Target, the SPOR domain-containing protein from Flavobacteriaceae: MNKNDTDSDRYKVQIYSGNRSGAYDAQEEFSSSFGNWDPSMQYETPNFKIWAGNFRTRLEADRALKKIKKKFPNAFIFKPKKS

Starting antibody Fv, numbered sequentially along each chain: VH: QVQLVQSGAEVKKPGSSVKVSCKASGGTFSKRKIGWVRQAPGQGLEWMGVIYPFNLDADYPQRFQGRVTITADESTATAYMELRSLRSDDTAVYYCARIPNKFALNKDEDYWGQGTLVTVSS VL: DIQMTQSPSSLSASVGDRVTITCRASDMVYNNVNWYQHKPGEAPKLLIYSGDRLQTGVPSRFSGSGSGTDFTLTINNLQPEDFATYYCQQYRHTPYSFGGGTKVEIK

Folding the sequences together gives this model.
Amino acid sequence: MNKNDTDSDRYKVQIYSGNRSGAYDAQEEFSSSFGNWDPSMQYETPNFKIWAGNFRTRLEADRALKKIKKKFPNAFIFKPKKS
Amino acid sequence: QVQLVQSGAEVKKPGSSVKVSCKASGGTFSKRKIGWVRQAPGQGLEWMGVIYPFNLDADYPQRFQGRVTITADESTATAYMELRSLRSDDTAVYYCARIPNKFALNKDEDYWGQGTLVTVSS
Amino acid sequence: DIQMTQSPSSLSASVGDRVTITCRASDMVYNNVNWYQHKPGEAPKLLIYSGDRLQTGVPSRFSGSGSGTDFTLTINNLQPEDFATYYCQQYRHTPYSFGGGTKVEIK
Repeated sequence: MNKNDTDSDRYKVQIYSGNRSGAYDAQEEFSSSFGNWDPSMQYETPNFKIWAGNFRTRLEADRALKKIKKKFPNAFIFKPKKS
Repeated sequence: QVQLVQSGAEVKKPGSSVKVSCKASGGTFSKRKIGWVRQAPGQGLEWMGVIYPFNLDADYPQRFQGRVTITADESTATAYMELRSLRSDDTAVYYCARIPNKFALNKDEDYWGQGTLVTVSS
Repeated sequence: DIQMTQSPSSLSASVGDRVTITCRASDMVYNNVNWYQHKPGEAPKLLIYSGDRLQTGVPSRFSGSGSGTDFTLTINNLQPEDFATYYCQQYRHTPYSFGGGTKVEIK
């Protein structure tokens, strides 16, 4: 059960890394531009990051990234690491 | 088109507090940040703080030393700015405004309330 | 906190003149700068955002330039309705500070 449902095996798209106000701006603009890939704020000292989506496959993430890059050209796919 | 309508002018005594309202009409402000700006007589524009969408987090300049609180009620599309421990130099016109964000590619986000005069006198 | 140093604090100019107002940020703001026009009894009006982008409905005689820390607002062919005070504002990092303002007097 846990092996198949862990978020550590999912792809996410990072759309922003920087200061707090910029992260809120990115979250706001992403939410207005895209409906499905709920952006969340993560704090990794000293940066505030915005991560979008929760994709099972790289193919799904690649398709989303193509659309996301129209608004966020520096966005990239990654897998979050468990400590 | 969204308009921001502020509460009316107020006269206050030193040491009291004031709470100015800012209602978004004809649309929603819950997806966009709202800033507060004031101008004292003969002075420039002064930033007072911002409230962000989603979690309604707020950010303030240190100079107000915890005297300001910015809140919002999404059900009524209304933002509030409360300034406490009023002094005579808090006499100013107070504005709420939609401030452009750094990623915005559209221009329909710049609108300001009409201003609220707060006079602090003994 | 980022300080915005605006100059001049005031100027006098004739209708038809070219007017230049400058603003310097104390730290990197990239292109996150607005320019506002403010007239007595009215709310401020956005003229320029993102350093050089003209807001809808603003006459093309207004232009912005600069990036990083140094910014300029230019008013070409100054008109009587351009009598106002002008402010730069950075929105890179809160507090979203304003410049001290430039009062433009038509004479």

All structures and outcomes here are model predictions, untested by experiment.

## Candidate 1

Problem: In the binder, VH N55 packs against and hydrogen-bonds to target Y24, while VH K102 lies against target G22 and D25. Do VH N55R and K102R make it less sticky?

Solution: No, it is predicted to be stickier, and becomes the current lead. VH R55 only grazes the target, but R102 adds a salt bridge to target D25 and a hydrogen bond to S21, making its guanidinium group the likelier contributor.

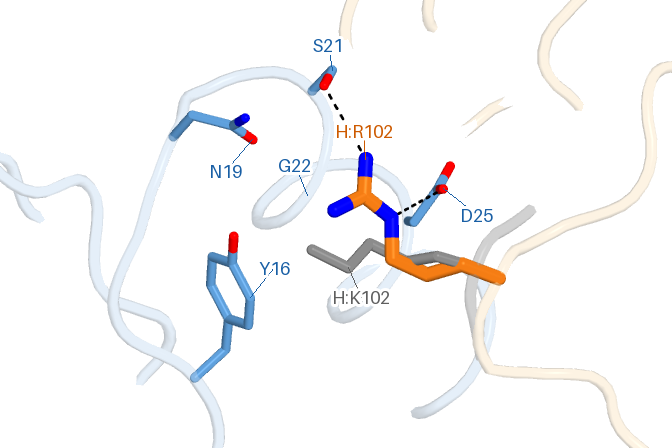
VH K102R near target S21, G22 and D25, with old side chains gray, new ones orange and target residues blue. Dashes in these pictures mark polar contacts in a single prediction; some don't hold up in repeat predictions, and the text doesn't count them.

## Candidate 2

Problem: VH K33 forms a salt bridge with target D25, and VL T94 brushes target S21. Explain what VH K33V with VL T94N does.

Solution: Predicted binding is about unchanged, so the current lead stays. VH V33 contacts target E28, perhaps offsetting the lost bridge, while VL N94 remains peripheral.

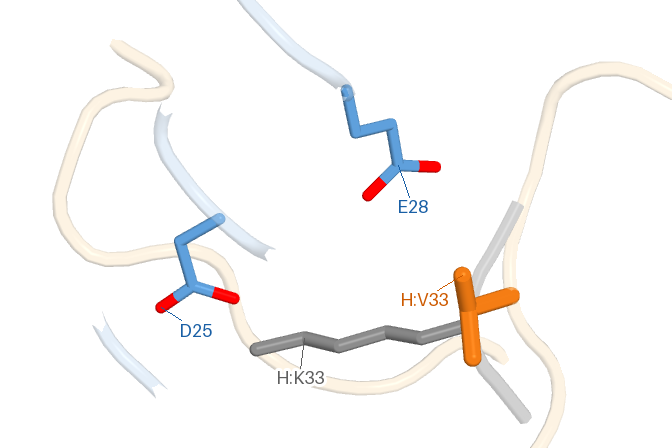
VH K33V near target D25 and E28.

## Candidate 3

Problem: VH D57 binds target R20 and Y24, VH R102 binds target D25, and VH F103 nestles among target Y16, D25, A26, E29 and F72. Before I order VH D57G, R102G and F103Y, do they hurt binding?

Solution: Yes, predicted binding suffers badly, and no reliable complex emerges. Removing two salt bridges while making a packed ring more polar is probably too disruptive.

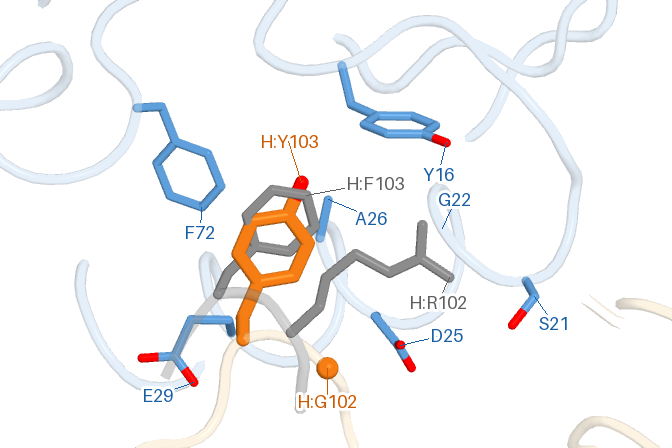
VH F103Y and R102G near target Y16, D25 and F72.

## Candidate 4

Problem: VH F103 packs against target Y16 and its neighbors, while VL R92 skims target N19 and S21. Does VH F103Y with VL R92V beat the current lead?

Solution: No, it is a poorer binder in the model. VL V92 makes a backbone hydrogen bond to target S21, but VH Y103 loses target Y16, suggesting that the hydroxyl fits poorly.

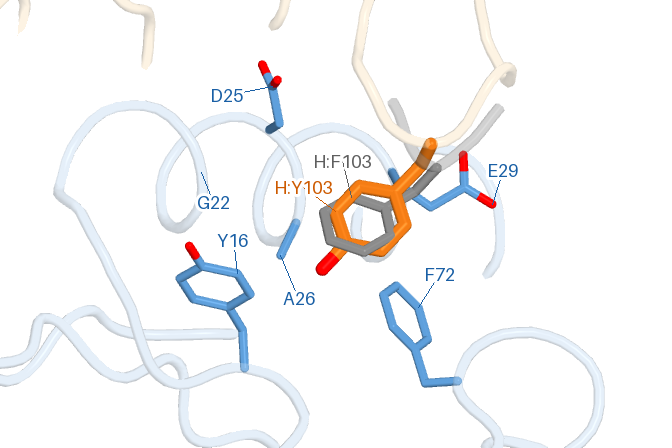
VH F103Y near target Y16, A26 and F72.

## Candidate 5

Problem: VH F54 covers target Y24, Q27 and E28; VH A104 and VL Y96 make only glancing contact. Claim: VH F54Y and A104G with VL Y96W improve binding. Agree or disagree?

Solution: Disagree; computed binding is worse. VH Y54 hydrogen-bonds to target S31 but leaves Y24 and E28, and VL W96 makes no lasting contact. Lost packing may outweigh the new bond.

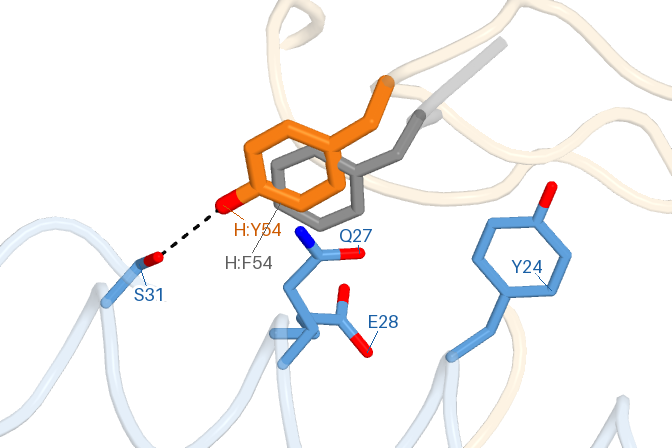
VH F54Y near target Y24, Q27, E28 and S31.

## Candidate 6

Problem: VH Y52 rests on target S21 and Y24, VH F54 on target Y24, Q27 and E28, and VH N101 hydrogen-bonds to the target D25 backbone. Do VH Y52I, F54Y and N101K reduce stickiness?

Solution: Yes, the prediction is far less sticky, with no dependable binding geometry. Disturbing two rings and a polar contact together plausibly spoils the fit.

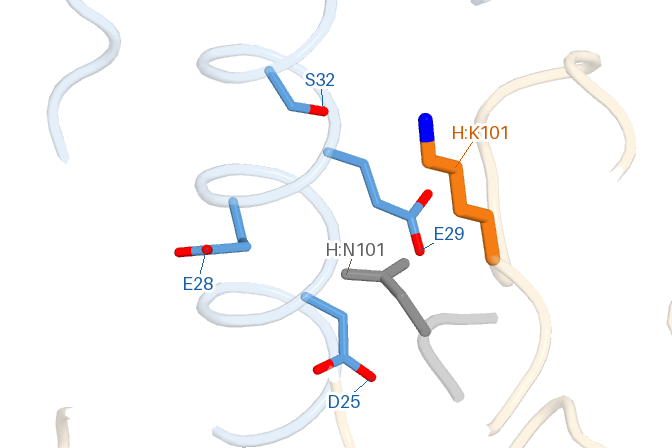
VH N101K near target D25, E28 and E29.

## Candidate 7

Problem: VH F54 packs on the target helix around Q27, and VH R102 pairs with target D25. Explain the effect of VH F54N and R102N.

Solution: They greatly impair predicted binding, leaving the complex uncertain. Asparagine offers neither a broad nonpolar face nor a positive charge, so both contacts probably suffer.

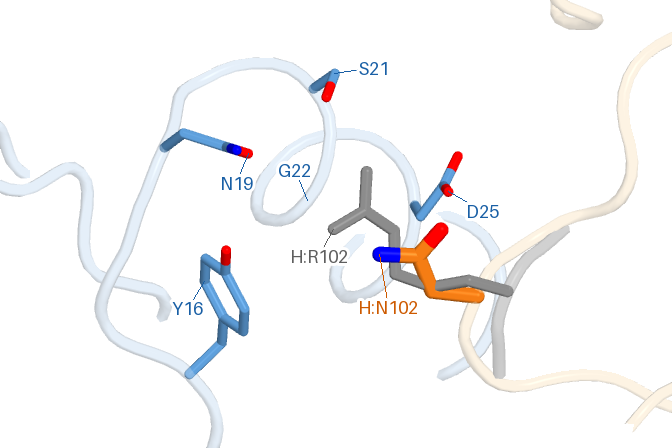
VH R102N near target S21, G22 and D25.

## Candidate 8

Problem: VH D57 and D59 form salt bridges with target R20, and VH N101 sits on target D25. Would ordering VH D57G, D59L and N101R cost affinity?

Solution: Yes, affinity is expected to drop. VH L59 packs on target R20, S21 and Y24, and VH R101 pairs with target E29. These gains apparently cannot replace both R20 bridges and the D25 backbone bond.

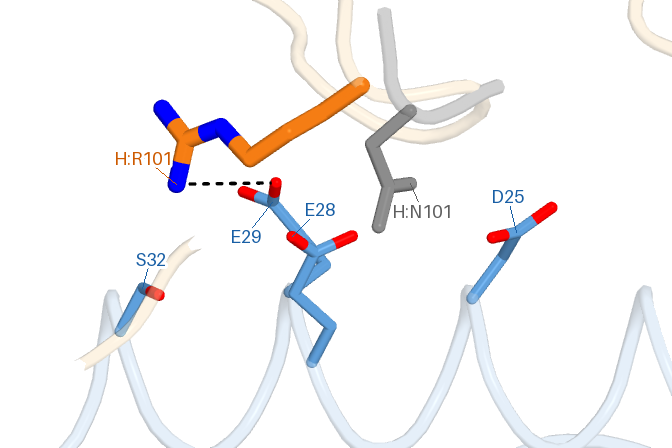
VH N101R near target D25, E28 and E29.

## Candidate 9

Problem: VH K33 pairs with target D25, VH F54 lies on target Y24, Q27 and E28, and VL R92 grazes target N19 and S21. Is VH K33Y and F54Y with VL R92S the better binder?

Solution: No, it is predicted to be much poorer, with no trustworthy placement. Since VH K33V was tolerated, added bulk seems a likelier cause than lost charge alone.

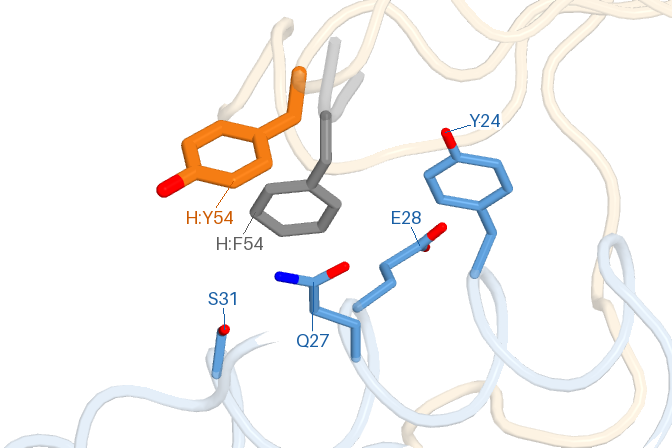
VH F54Y, laid onto the earlier design's pose, near target Y24, Q27 and E28.

## Candidate 10

Problem: VH Y52 packs on target S21 and Y24; VH K107 brushes target E29, and VL Y96 target S21 and D25. Claim: VH Y52F and K107H with VL Y96W bind better. Agree?

Solution: Disagree; modelled binding is far worse, and no convincing complex forms. The old contacts don't explain so large a loss, though VL Y96W also appears in the weaker candidate 5.

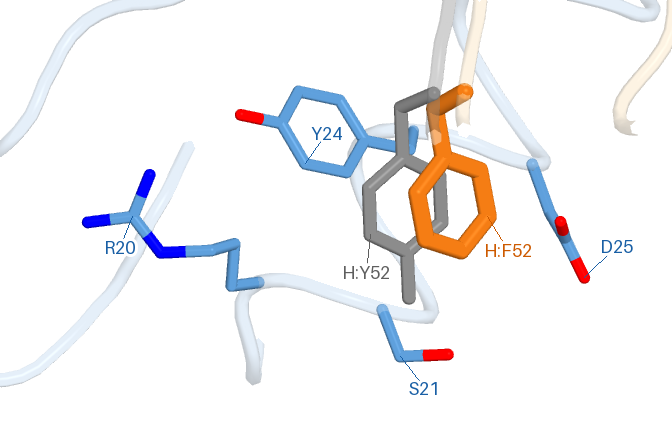
VH Y52F near target S21 and Y24.

## Candidate 11

Problem: VL R92 skims target N19 and S21, and VL H93 hydrogen-bonds to target N19. Do VL R92Y and H93S make the binder less sticky?

Solution: No, it is predicted to be stickier, and becomes the current lead. VL S93 makes little contact, but the VL Y92 backbone and VH R102 now bond to target N19, and VL Y96 to target S21. The pair may seat this edge better.

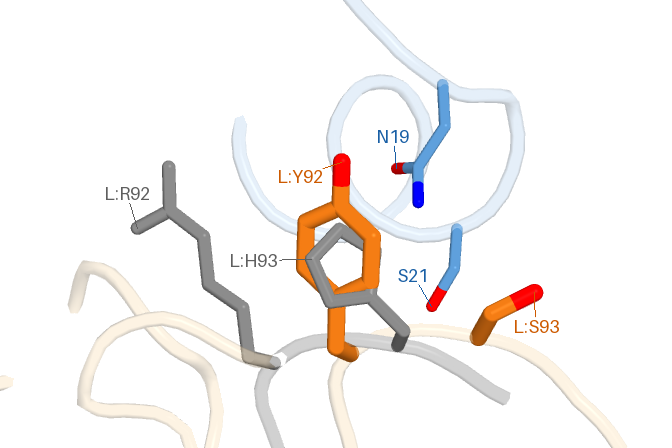
VL R92Y and H93S near target N19 and S21.

## Candidate 12

Problem: VH S30 has no lasting target contact, VH P53 grazes target E28, and VH R55 target M41. Explain what VH S30G, P53L and R55A do.

Solution: They enhance predicted binding and are carried forward. VH G30 and L53 stay clear of the target, but A55 packs on target Y24 and VH F54 reaches target P39. A small side chain at VH 55 may let the loop settle closer.

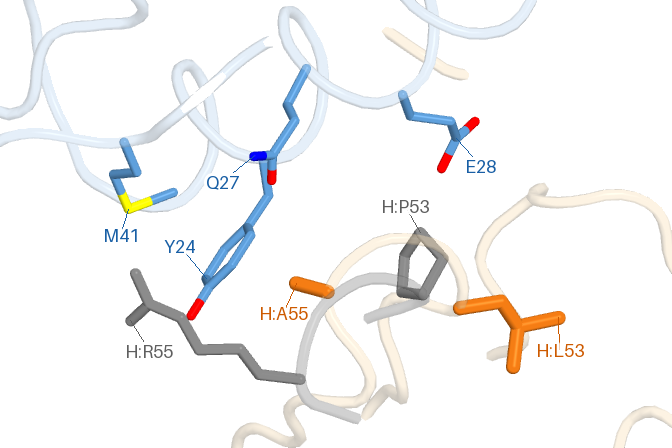
VH R55A and P53L near target Y24, E28 and M41.

## Candidate 13

Problem: VH D59 now only brushes target R20, and VL Y96 packs on target S21. Before VH D59G with VL Y96R goes on the order sheet, does it hurt binding?

Solution: Yes, severely, according to the prediction. Neither new residue keeps contact, and VL T94 loses its backbone bond to target S21. These modest losses hardly explain the drop; removing an acid and adding a base near target R20 might contribute.

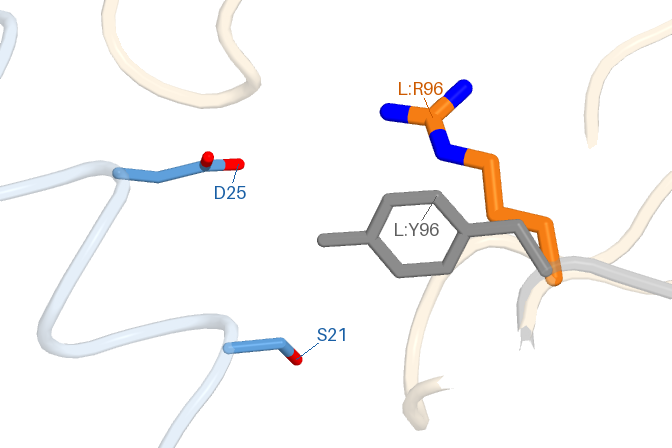
VL Y96R near target S21 and D25.

## Candidate 14

Problem: VH F54 packs on target Q27, S31 and P39, VH A104 grazes target E29, and VL R53 has no steady contact. Does VH F54L and A104S with VL R53T beat the current lead?

Solution: No, they are predicted to be on par, so nothing is kept. VH L54 retains only target Q27, and the other two remain marginal. Nonpolar packing without a ring apparently suffices.

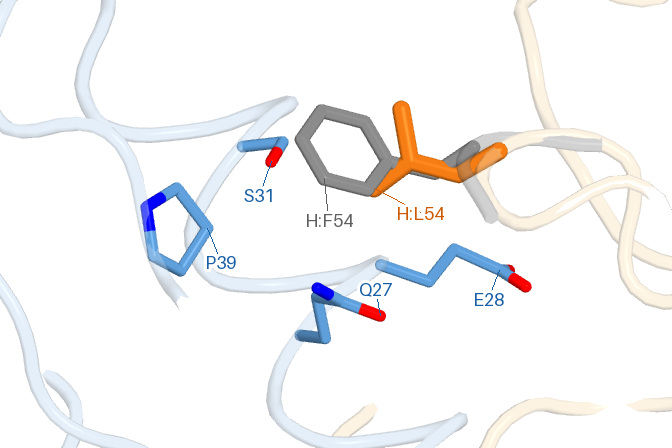
VH F54L near target Q27, S31 and P39.

## Candidate 15

Problem: VH R32 forms salt bridges with target E28 and E29, VH A104 grazes target E29, and the VL T94 backbone bonds to target S21. Claim: VH R32Y and A104H with VL T94Y bind better. Agree?

Solution: Disagree; predicted binding is worse. VH H104 hydrogen-bonds to target E29 and VL Y94 packs on target R20 and S21, but VH Y32 forfeits both bridges, probably the greater effect.

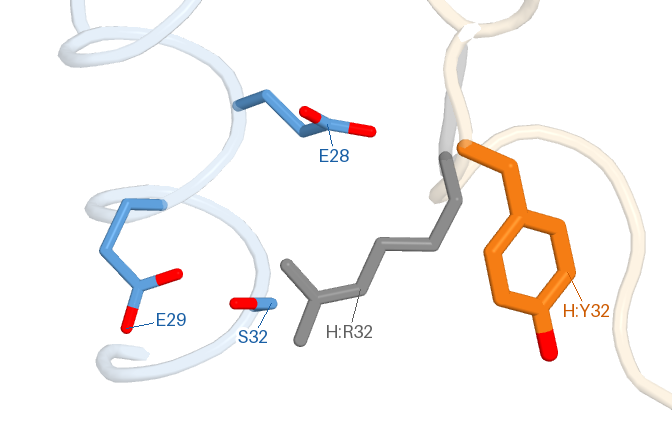
VH R32Y near target E28 and E29.

## Candidate 16

Problem: VH D57 binds target R20 and Y24, and VH N101 hydrogen-bonds to target D25 and E28. Do VH D57V and N101S reduce stickiness?

Solution: No, predicted stickiness is about equal, and the current lead stays. VH S101 nearly loses contact, but V57 still packs on target Y24, and VH Y52 and L53 engage target E28, perhaps compensating.

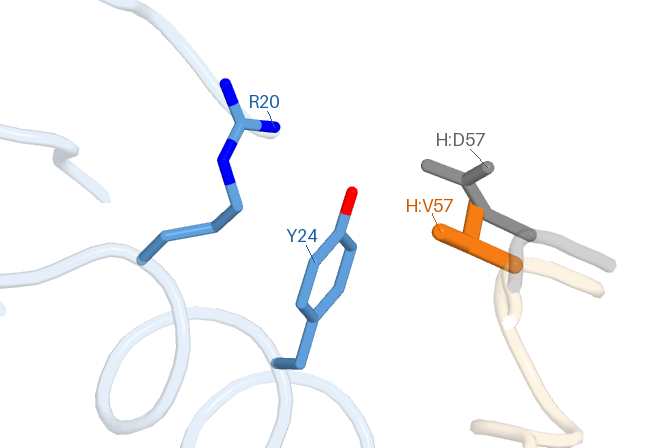
VH D57V near target R20 and Y24.

## Candidate 17

Problem: VH F54 covers target Q27, S31 and P39, VH D57 binds target R20 and Y24, and VH A104 brushes target E29. Explain the effect of VH F54L, D57V and A104S.

Solution: They enhance predicted binding and are kept. VH L54 packs on target Q27 and E28, VH V57 on target Y24, and VH S104 stays peripheral. The VH L53 and L54 backbones both bond to target E28. Each replacement appeared earlier in a neutral candidate, so the gain may come from combining them while retaining VH N101.

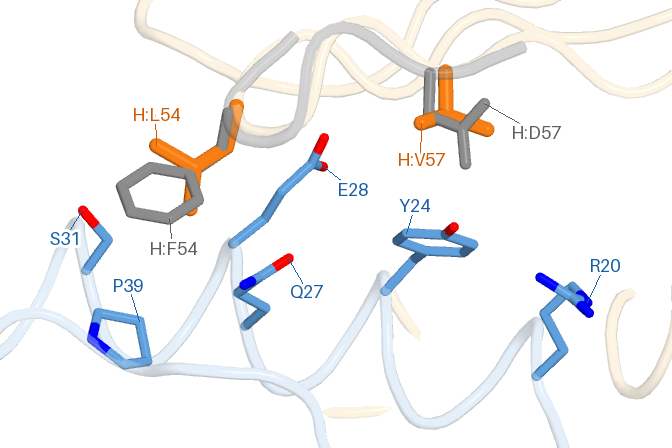
VH F54L and D57V near target Y24, Q27 and E28.

## What the target wants

Candidate 17 is the best overall, predicted to bind far better than the starting design: VH: QVQLVQSGAEVKKPGSSVKVSCKASGGTFGKRKIGWVRQAPGQGLEWMGVIYLLALVADYPQRFQGRVTITADESTATAYMELRSLRSDDTAVYYCARIPNRFSLNKDEDYWGQGTLVTVSS VL: DIQMTQSPSSLSASVGDRVTITCRASDMVYNNVNWYQHKPGEAPKLLIYSGDRLQTGVPSRFSGSGSGTDFTLTINNLQPEDFATYYCQQYYSTPYSFGGGTKVEIK

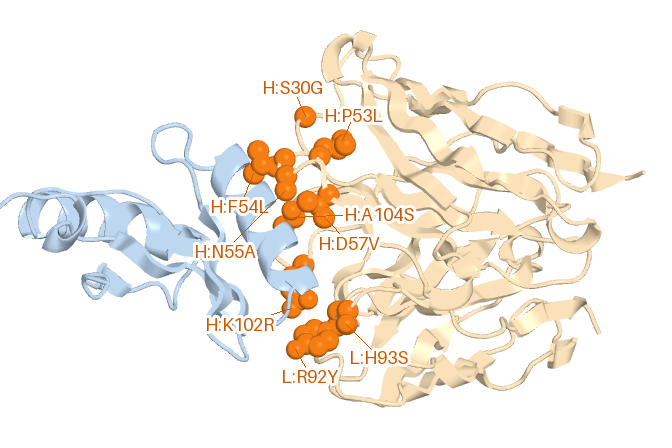
The final complex, target pale blue and binder pale orange, with side chains that differ from the start as orange spheres.

The predictions favor positive charge facing the target's acidic helix: VH R102 and K33 at D25, and VH R32 at E29. They favor phenylalanine at VH 103, against target Y16, A26 and F72, with VH N101 bonding to the D25 backbone. Over target Y24, Q27 and E28, they favor VH Y52 and the aliphatic L54, A55 and V57. VL Y92 and T94 cover target N19 and S21.

They disfavor glycine or asparagine at VH 102, tyrosine at VH 32, 33, 54 or 103, and replacing VH Y52 or VL Y96. Every candidate combines replacements, so these single-position preferences remain inferences.